The target is FabZ, the 3-hydroxyacyl-[acyl-carrier-protein] dehydratase of Nitrobacter winogradskyi.

Target sequence: MESPVRFEHVDIATILKTLPHRYPFLLIDRVLNIRADHSGIGVKNVTFNEPAFQGHFPERPVYPGVLMIEGMAQTAGVIGIMSVEGTEKPRAVYFLTIDKCKFRKPVMPGDIVEYHMRSIGRRKTMWWFHGDAKVNGTIVAEADVGAMLTD

Starting minibinder: DNYEDFLLFVKFLYLIAKAKVKKGKKGKPFLSKKHIKELIKIAKEFKKKVKNEFFRNKFERYIQIFKSLLS

Co-folded model of the target and the binder:
């Protein structure tokens, strides 16, 4: 049985109080529908005006897949911190594993990417998540990530 | 510049993603000790190259965390 939605919308102001990441390496704009210790949806509005597109394929800009994996980790960080602690001190996320990565479709400026993250396990400060990156309901990338949430 | 430091961090994430995952303690996914040792070496190298303090601290924490996983 799923826990109830604890936070329907975590905005950028709250994310800035939750995570230490700043421009240009804060890669999520908001987090939706956090269920404590269970799941949440990170949102990234991909725009052409981002550092990821500096000199990279001027005619065919594609958002790098590994940046979506980092977005998943940042989403997991917000879920973890908002689940059990207040937002007085930012916590960081460190990848321990990145597994079963699939990059199925290109993501381009103009796309809104949703990082559907769900917990598959937790031990102390270590969390394992499955993440699906979706654009308009279609999975464009996926991965299993193991992370440590710590200072 | 911050973008160059960010690209080094992206390379580091890619190297984590390429490392083969093994079943660790209590069946949870973990990297092998061989891969962890390699990532520590790379993190030390990248730490020397980055100029941005956020990334320097990020790599230092990766070094500390991965070393703790070897014990």
């Amino acid at each position: 049985m799923e826990s109830p939605v604890r936070f329907e919308h975590v905005d950028i102001a709250t994310i800035l109080k939750t995570l230490p990441h700043r421009y240009p390496f804060l890669l999520i704009d908001r987090v939706l529908n956090i269920r404590a210790d269970h799941s949440g949806i990170g949102v990234k509005n991909v725009t052409f005006n981002e550092p990821a597109f500096q000199g990279h394929f001027p005619e065919r800009p594609v958002y790098p897949g590994v940046l979506m994996i980092e977005g998943m980790a940042q989403t997991a960080g917000v879920i973890g911190i908002m689940s059990v602690e207040g937002t007085e001190k930012p916590r960081a996320v460190y990848f321990l594993t990145i597994d079963k990565c699939k990059f199925r479709k290109p993501v381009m400026p103009g796309d809104i990417v949703e990082y559907h993250m769900r917990s598959i396990g937790r031990r102390k400060t270590m969390w394992w998540f499955h993440g699906d990156a979706k654009v308009n309901g279609t999975i464009v990338a996926e991965a299993d990530v193991g992370a440590m949430l710590t200072d | 510049d911050n973008y160059e430091d960010f690209l080094l961090f992206v390379k580091f994430l890619y190297l984590i993603a390429k490392a083969k995952v093994k079943k660790g303690k209590k069946g949870k996914p973990f990297l092998s000790k061989k891969h962890i040792k390699e990532l520590i070496k790379i993190a030390k190298e990248f730490k020397k190259k980055v100029k941005n303090e956020f990334f320097r601290n990020k790599f230092e924490r990766y070094i500390q965390i991965f070393k703790s996983l070897l014990s």

All structures, and every gain or loss in binding, were computed rather than measured.

The first variant swapped binder residues with V10I/K26D/K28H. V10, in helix 1, had touched target V66, loop residue K26 lay against the like-charged target R123, and K28, in strand 2, met target W128 and hydrogen-bonded to the I120 backbone. The model suggested higher affinity, making this the template, the best design so far and the base for further swaps. I10 added target L67 and E70, D26 only grazed R123, and H28 kept W128 without the hydrogen bond. Fuller packing and relief of repulsion may both have helped.

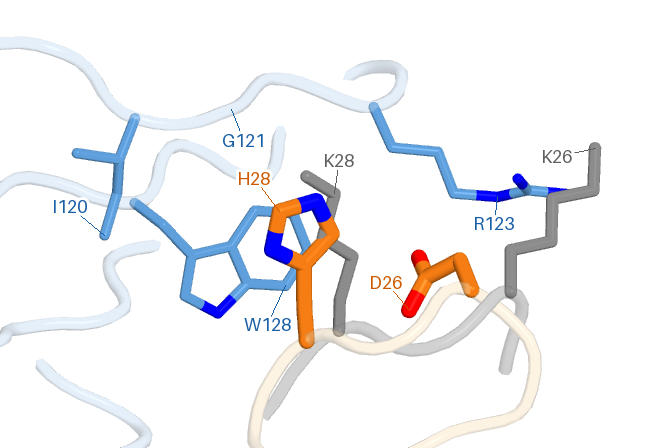
K28H and K26D near target I120, R123 and W128, with old side chains gray, new ones orange and target residues blue. Here and below, any dashes link polar atoms that lie close in one sampled model; a bond that most other predictions lack is treated as absent in the text.

In Y3F/H28A/I65V, Y3 had touched target P24 and P51 and hydrogen-bonded to the A52 backbone, H28 lay on target W128, and I65, in helix 3, covered target Y94, L96 and M148. Predicted affinity turned out lower. F3 kept only P51 and V65 lost L96, so trimming these side chains probably cost useful contact.

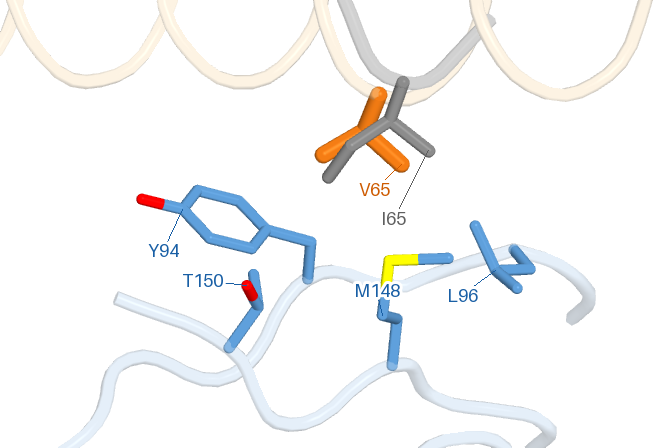
I65V beside target Y94, L96 and M148.

F6L/S32T changed a helix 1 ring resting on target F25, L27 and L67, and a loop serine with no lasting contact. The computed strength of binding shrank. L6 met target F25 and P51 while T32 stayed clear, suggesting that leucine filled this hydrophobic patch less well.

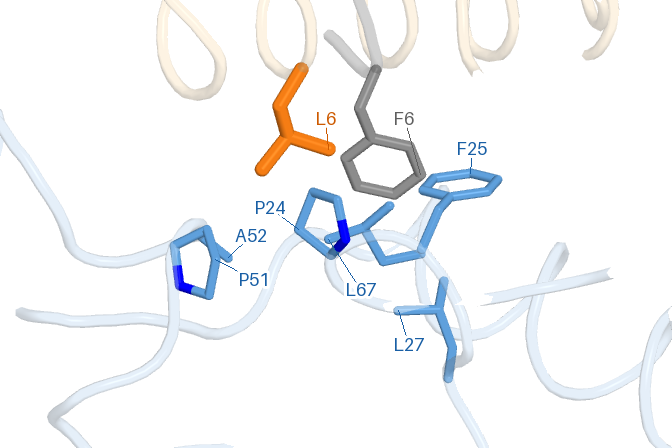
F6L among target F25, L27, P51 and L67.

F30N/Y62F altered F30, which only brushed target T97, and Y62, which lay on target Y94 and F95 and hydrogen-bonded to the F95 backbone. With these swaps, predicted binding appeared greatly diminished. No reliable pose emerged; losing the tyrosine hydroxyl or disturbing the binder's strand 2 could have been responsible.

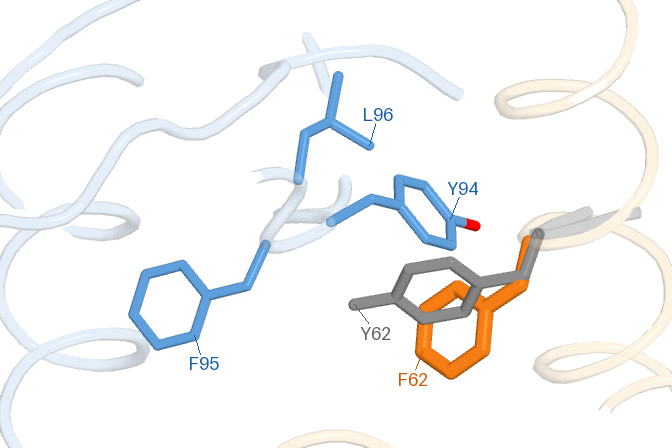
Y62F laid onto the earlier pose, by target Y94, F95 and L96.

In V21E/H28F/K58L, loop residue V21 had touched target T97 and D99, H28 met target W128, and K58 lay on target Y94 and hydrogen-bonded to the V93 backbone. The swaps were expected to weaken the complex severely. The binder could not be placed with confidence, though a glutamate beside the acidic D99 was a plausible liability.

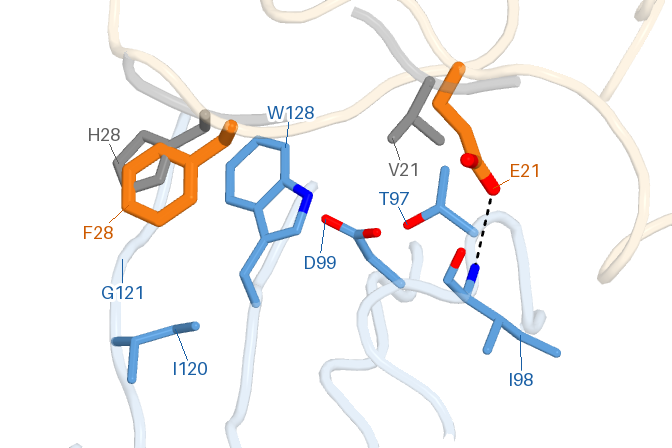
H28F and V21E near target T97, D99 and W128.

L13M/K58L/R61H replaced L13, on target E70 and F95, and K58 and R61, which flanked target Y94 and hydrogen-bonded to the V93 and D151 backbones respectively. The variant was predicted to bind worse. M13 left F95, L58 moved to target F25, and H61 hydrogen-bonded to Y94. The lost backbone bonds and F95 packing may have outweighed these gains.

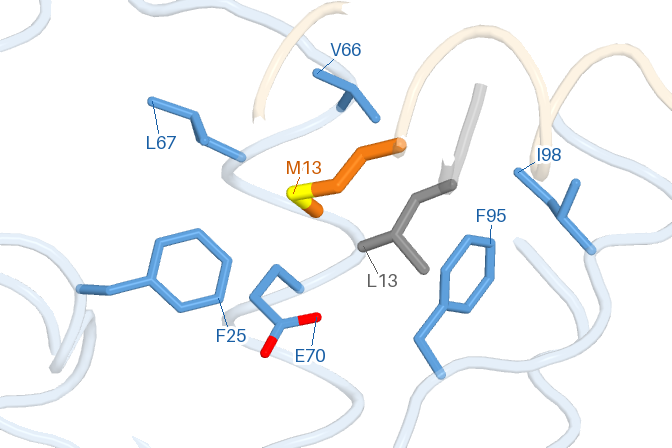
L13M among target F25, V66, E70 and F95.

I10V/H28F/R61G changed I10, on target V66, L67 and E70, H28, on target W128, and R61, on target Y94 and D151. The model left affinity about where it was, and the template stayed. V10 lost E70 and G61 hardly reached Y94, while F28 added target G121, perhaps offsetting those losses.

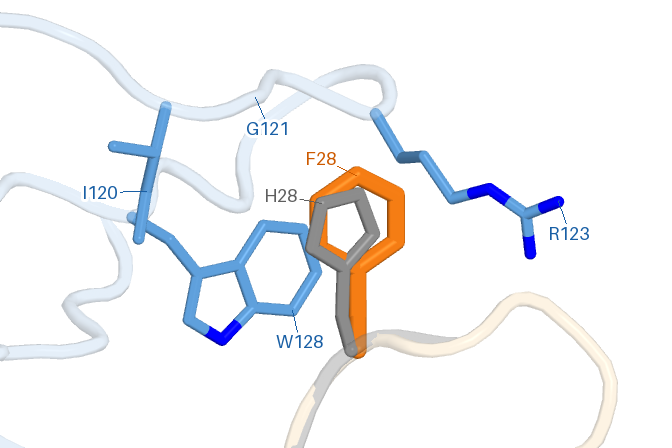
H28F beside target G121 and W128.

In A17V/H28F/F54M, A17 of helix 1 had touched target I98, H28 met target W128, and F54 of helix 3 lay on target P20, H21 and F25. Predicted affinity turned out much higher, and this became the template. V17 reached target I69, F95 and I98, F28 covered target I120, G121 and W128, and M54 moved to target P24. Better hydrophobic filling was the likely reason, though no single swap could be credited.

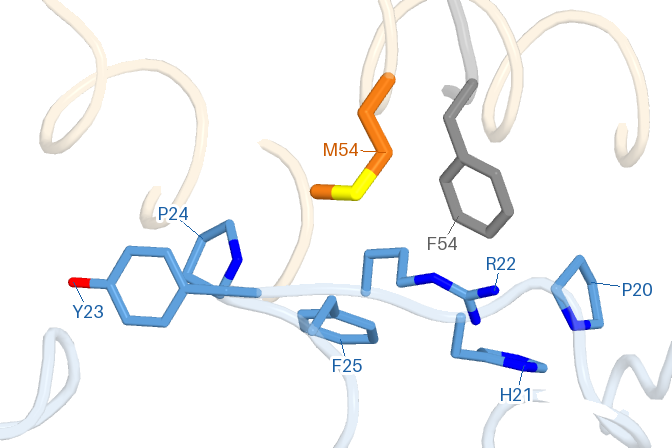
F54M beside target P20, H21, P24 and F25.

Y3R/V21K replaced Y3, now against target Q54 and hydrogen-bonded to its backbone, and V21, on target T97 and D99. The modelled strength of binding shrank sharply. R3 stayed on Q54 without the bond, while K21 traded D99 for a hydrogen bond to the target's I98 backbone. Binder V17 also lost target I69, hinting that the lysine disturbed nearby packing.

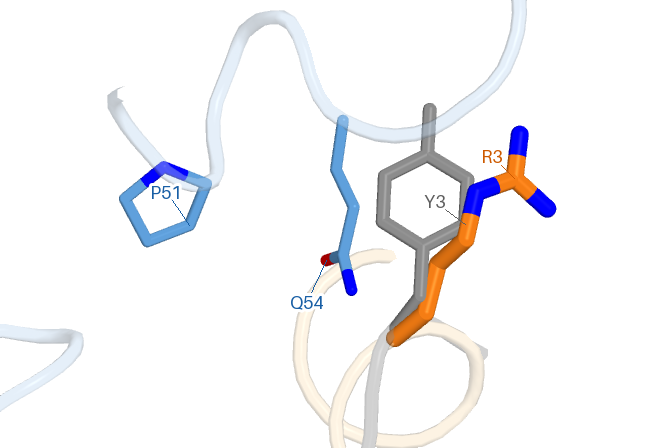
Y3R near target P51 and Q54.

In L13Y/D26E, L13 had sat on target F25 and F95, and D26 by now formed a salt bridge with target R123. Computed binding appeared much diminished, with no trustworthy pose. Since glutamate kept the charge, crowding by the tyrosine seemed the likelier cause.

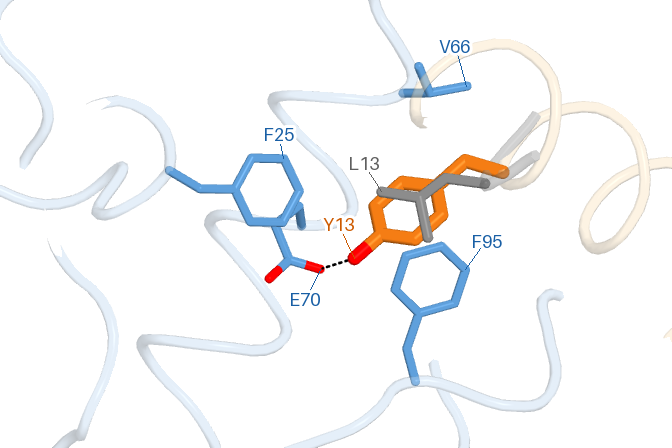
L13Y among target F25, V66, E70 and F95.

F6Q/L69T changed F6, on target F25, P51 and A52, and L69, in helix 3, which skimmed target L96 and M148. The pair was expected to weaken the complex greatly. The pose was unresolved, but more polar side chains plausibly suited these nonpolar surfaces poorly.

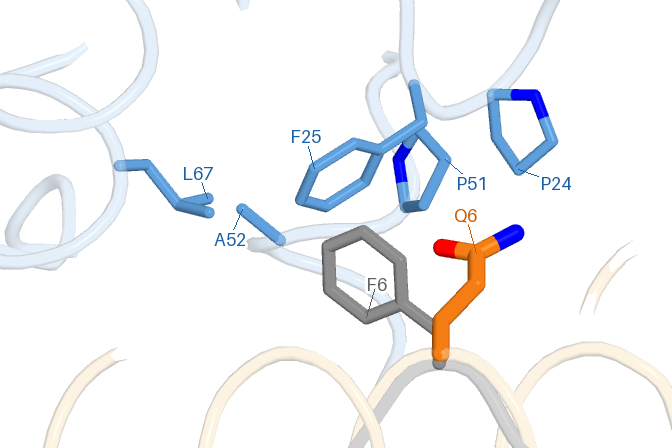
F6Q laid onto the earlier pose, near target F25, P51 and A52.

In R61K/I65M, R61 had hydrogen-bonded to target Y94 and the D151 backbone, and I65 covered target Y94, L96 and M148. The variant was predicted to bind worse. K61 kept the bond to D151 but not to Y94, and M65 left Y94, so a looser hold on that ring may explain the decline.

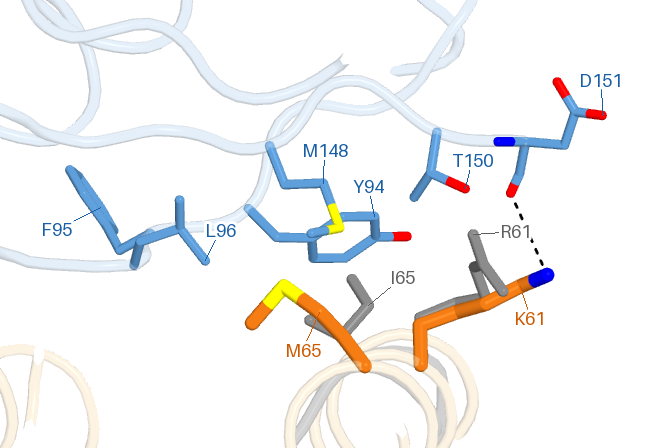
I65M and R61K around target Y94, L96, M148 and D151.

F6L/I65L/L69F revisited F6, on target F25, P51 and A52, I65, on target Y94, L96 and M148, and L69, at the edge of L96 and M148. The model suggested far lower affinity. L6 added target L67, but L65 ceded L96 to F69, and binder L13, I16 and V17 each lost contact. Shape apparently mattered as well as hydrophobicity.

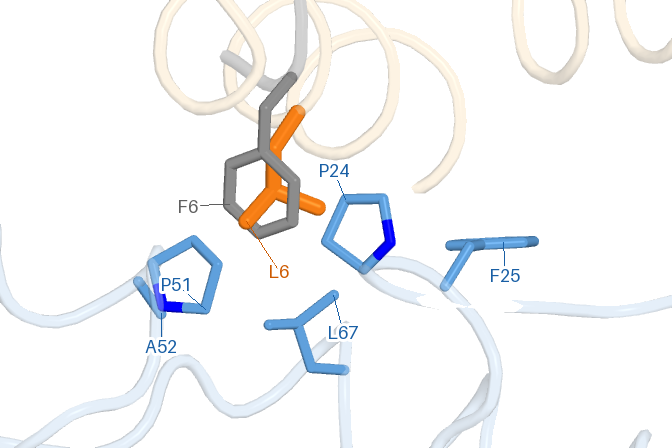
F6L among target F25, P51, A52 and L67.

In V21L/P29M/F30A, V21 had touched target T97 and D99, P29 lay on target W128 and hydrogen-bonded to it through its own backbone, and F30 grazed T97. Predicted affinity turned out far lower. The pose shifted, none of the new residues held the target, and binder D26 lost its salt bridge. The loop and strand probably helped position the whole binder.

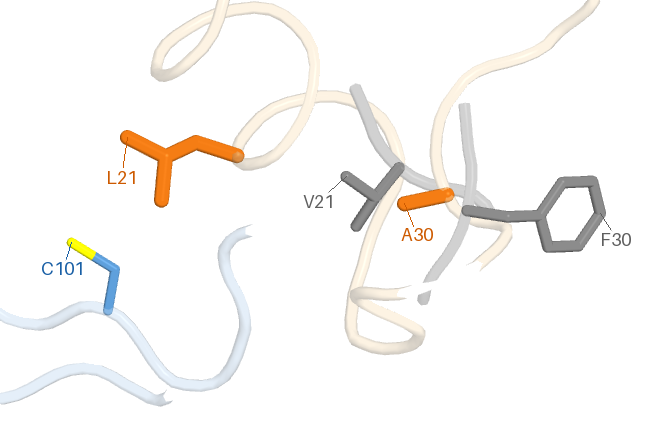
V21L and F30A near target C101, with the old binder laid onto the new pose.

R61F/F66D replaced R61, hydrogen-bonded to target Y94 and D151, and F66, in helix 3 against target L96. The computed strength of binding shrank steeply. F61 met target A92 and Y94 without those bonds, and D66 left L96 to hydrogen-bond with Y94, probably a poor exchange that put charge at a hydrophobic site.

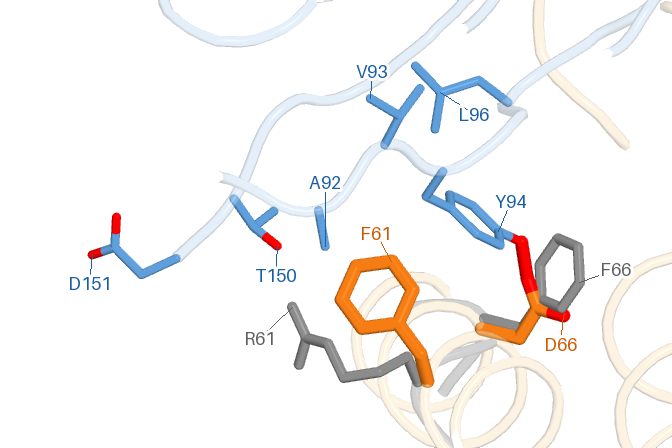
R61F and F66D near target A92, Y94, L96 and D151.

In Y3R/L7F, Y3 had touched and hydrogen-bonded to target Q54, while its helix 1 neighbour L7 had no lasting contact. Predicted binding appeared enhanced, and the variant became the template. R3 stayed on Q54, F7 reached target A52, and binder F6 gained target P24. The extra packing probably helped, and the result pointed to V21K as the trouble in Y3R/V21K.

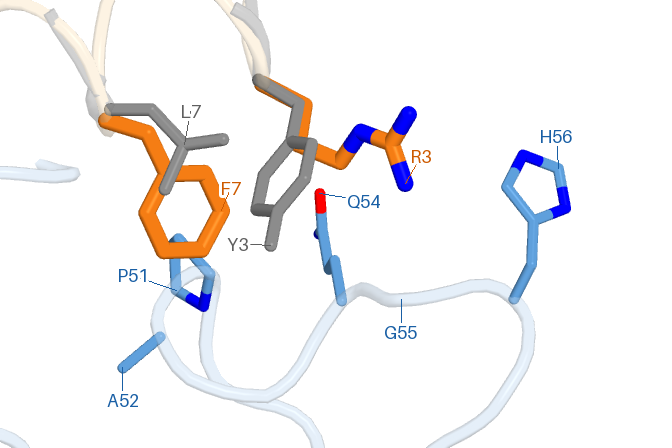
Y3R and L7F near target P51, A52 and Q54.

R3Y/V17A/M54F restored starting residues in place of R3, on target Q54, V17, on target I69, F95 and I98, and M54, on target P24. This was expected to weaken the complex markedly. A17 kept only I98, and F54 returned to target H21 and F25 as binder I10 and L13 lost F25. Binder F7 and F28 were apparently not enough by themselves.

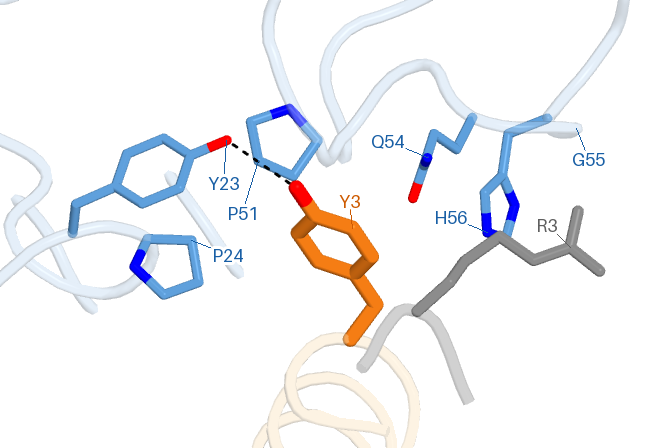
R3Y near target P51 and Q54.

V21K/G24D changed V21, on target T97 and D99, and G24, in strand 1 without steady contact. The variant was predicted to bind far worse. K21 again traded D99 for the target's I98 backbone, and binder D24 and K23 formed salt bridges with target R123 and D99 respectively. These contacts did not explain the drop, although V21K had now accompanied a large loss twice.

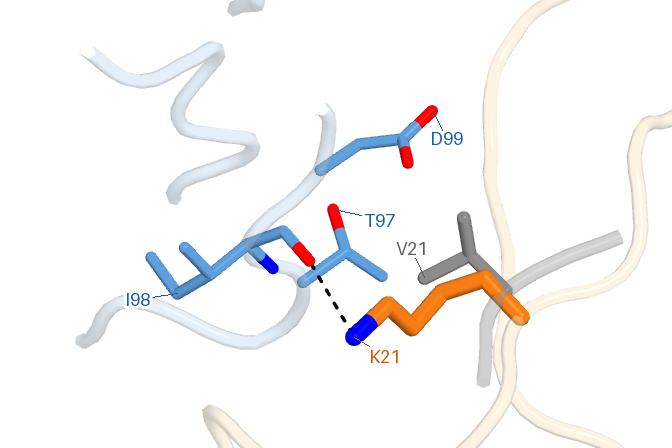
V21K beside target T97, I98 and D99.

In A19M/F28W/L69A, loop residue A19 had grazed target I98, F28 covered target I120, G121 and W128, and L69 skimmed target L96. The model suggested lower affinity. M19 gained nothing and A69 lost touch, while W28 left I120 and spread to target R122, R123 and M126. Binder F6 and I10 lost target F25, so the larger ring may have unsettled distant packing.

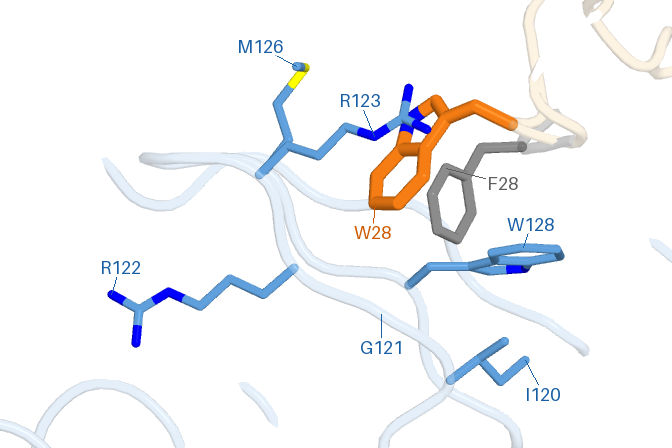
F28W among target I120, R123, M126 and W128.

The best design was thus the Y3R/L7F template, carrying Y3R/L7F/V10I/A17V/K26D/K28F/F54M relative to the start. It was predicted to bind far better than the starting design, with a confidently modelled interface.

Final sequence: DNREDFFLFIKFLYLIVKAKVKKGKDGFPFLSKKHIKELIKIAKEFKKKVKNEMFRNKFERYIQIFKSLLS

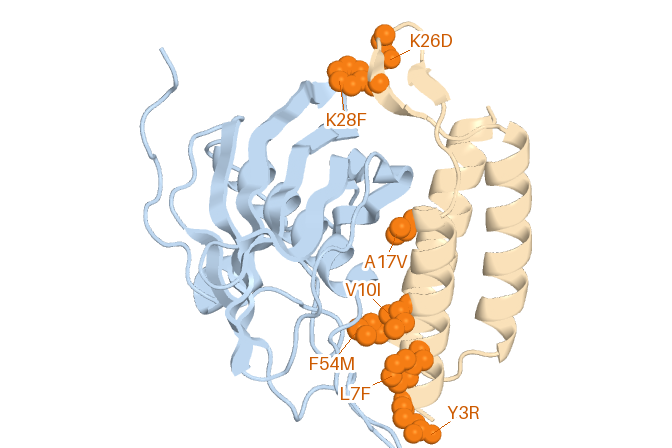
The final complex, with the target pale blue, the binder pale orange and side chains that differ from the start as orange spheres.

The predictions favored closely fitted hydrophobic side chains along binder helix 1: aromatics at 6 and 7 near target F25 and A52, isoleucine at 10, leucine at 13, and valine at 17 against target I69, F95 and I98. Further along, they favored binder V21 by target T97, D26 opposite target R123, and F28 and P29 on target W128. In helix 3, they favored binder M54 on target P24, Y62 hydrogen-bonded to the target's F95 backbone, and I65 and F66 over target L96. R61 suited target Y94 but seemed less essential.

Most of these preferences were inferred from combined swaps. The predictions disfavored variants that replaced binder F6, L13, V21 or I65, or put polar groups on the hydrophobic patches, and new salt bridges alone did not ensure a computed gain.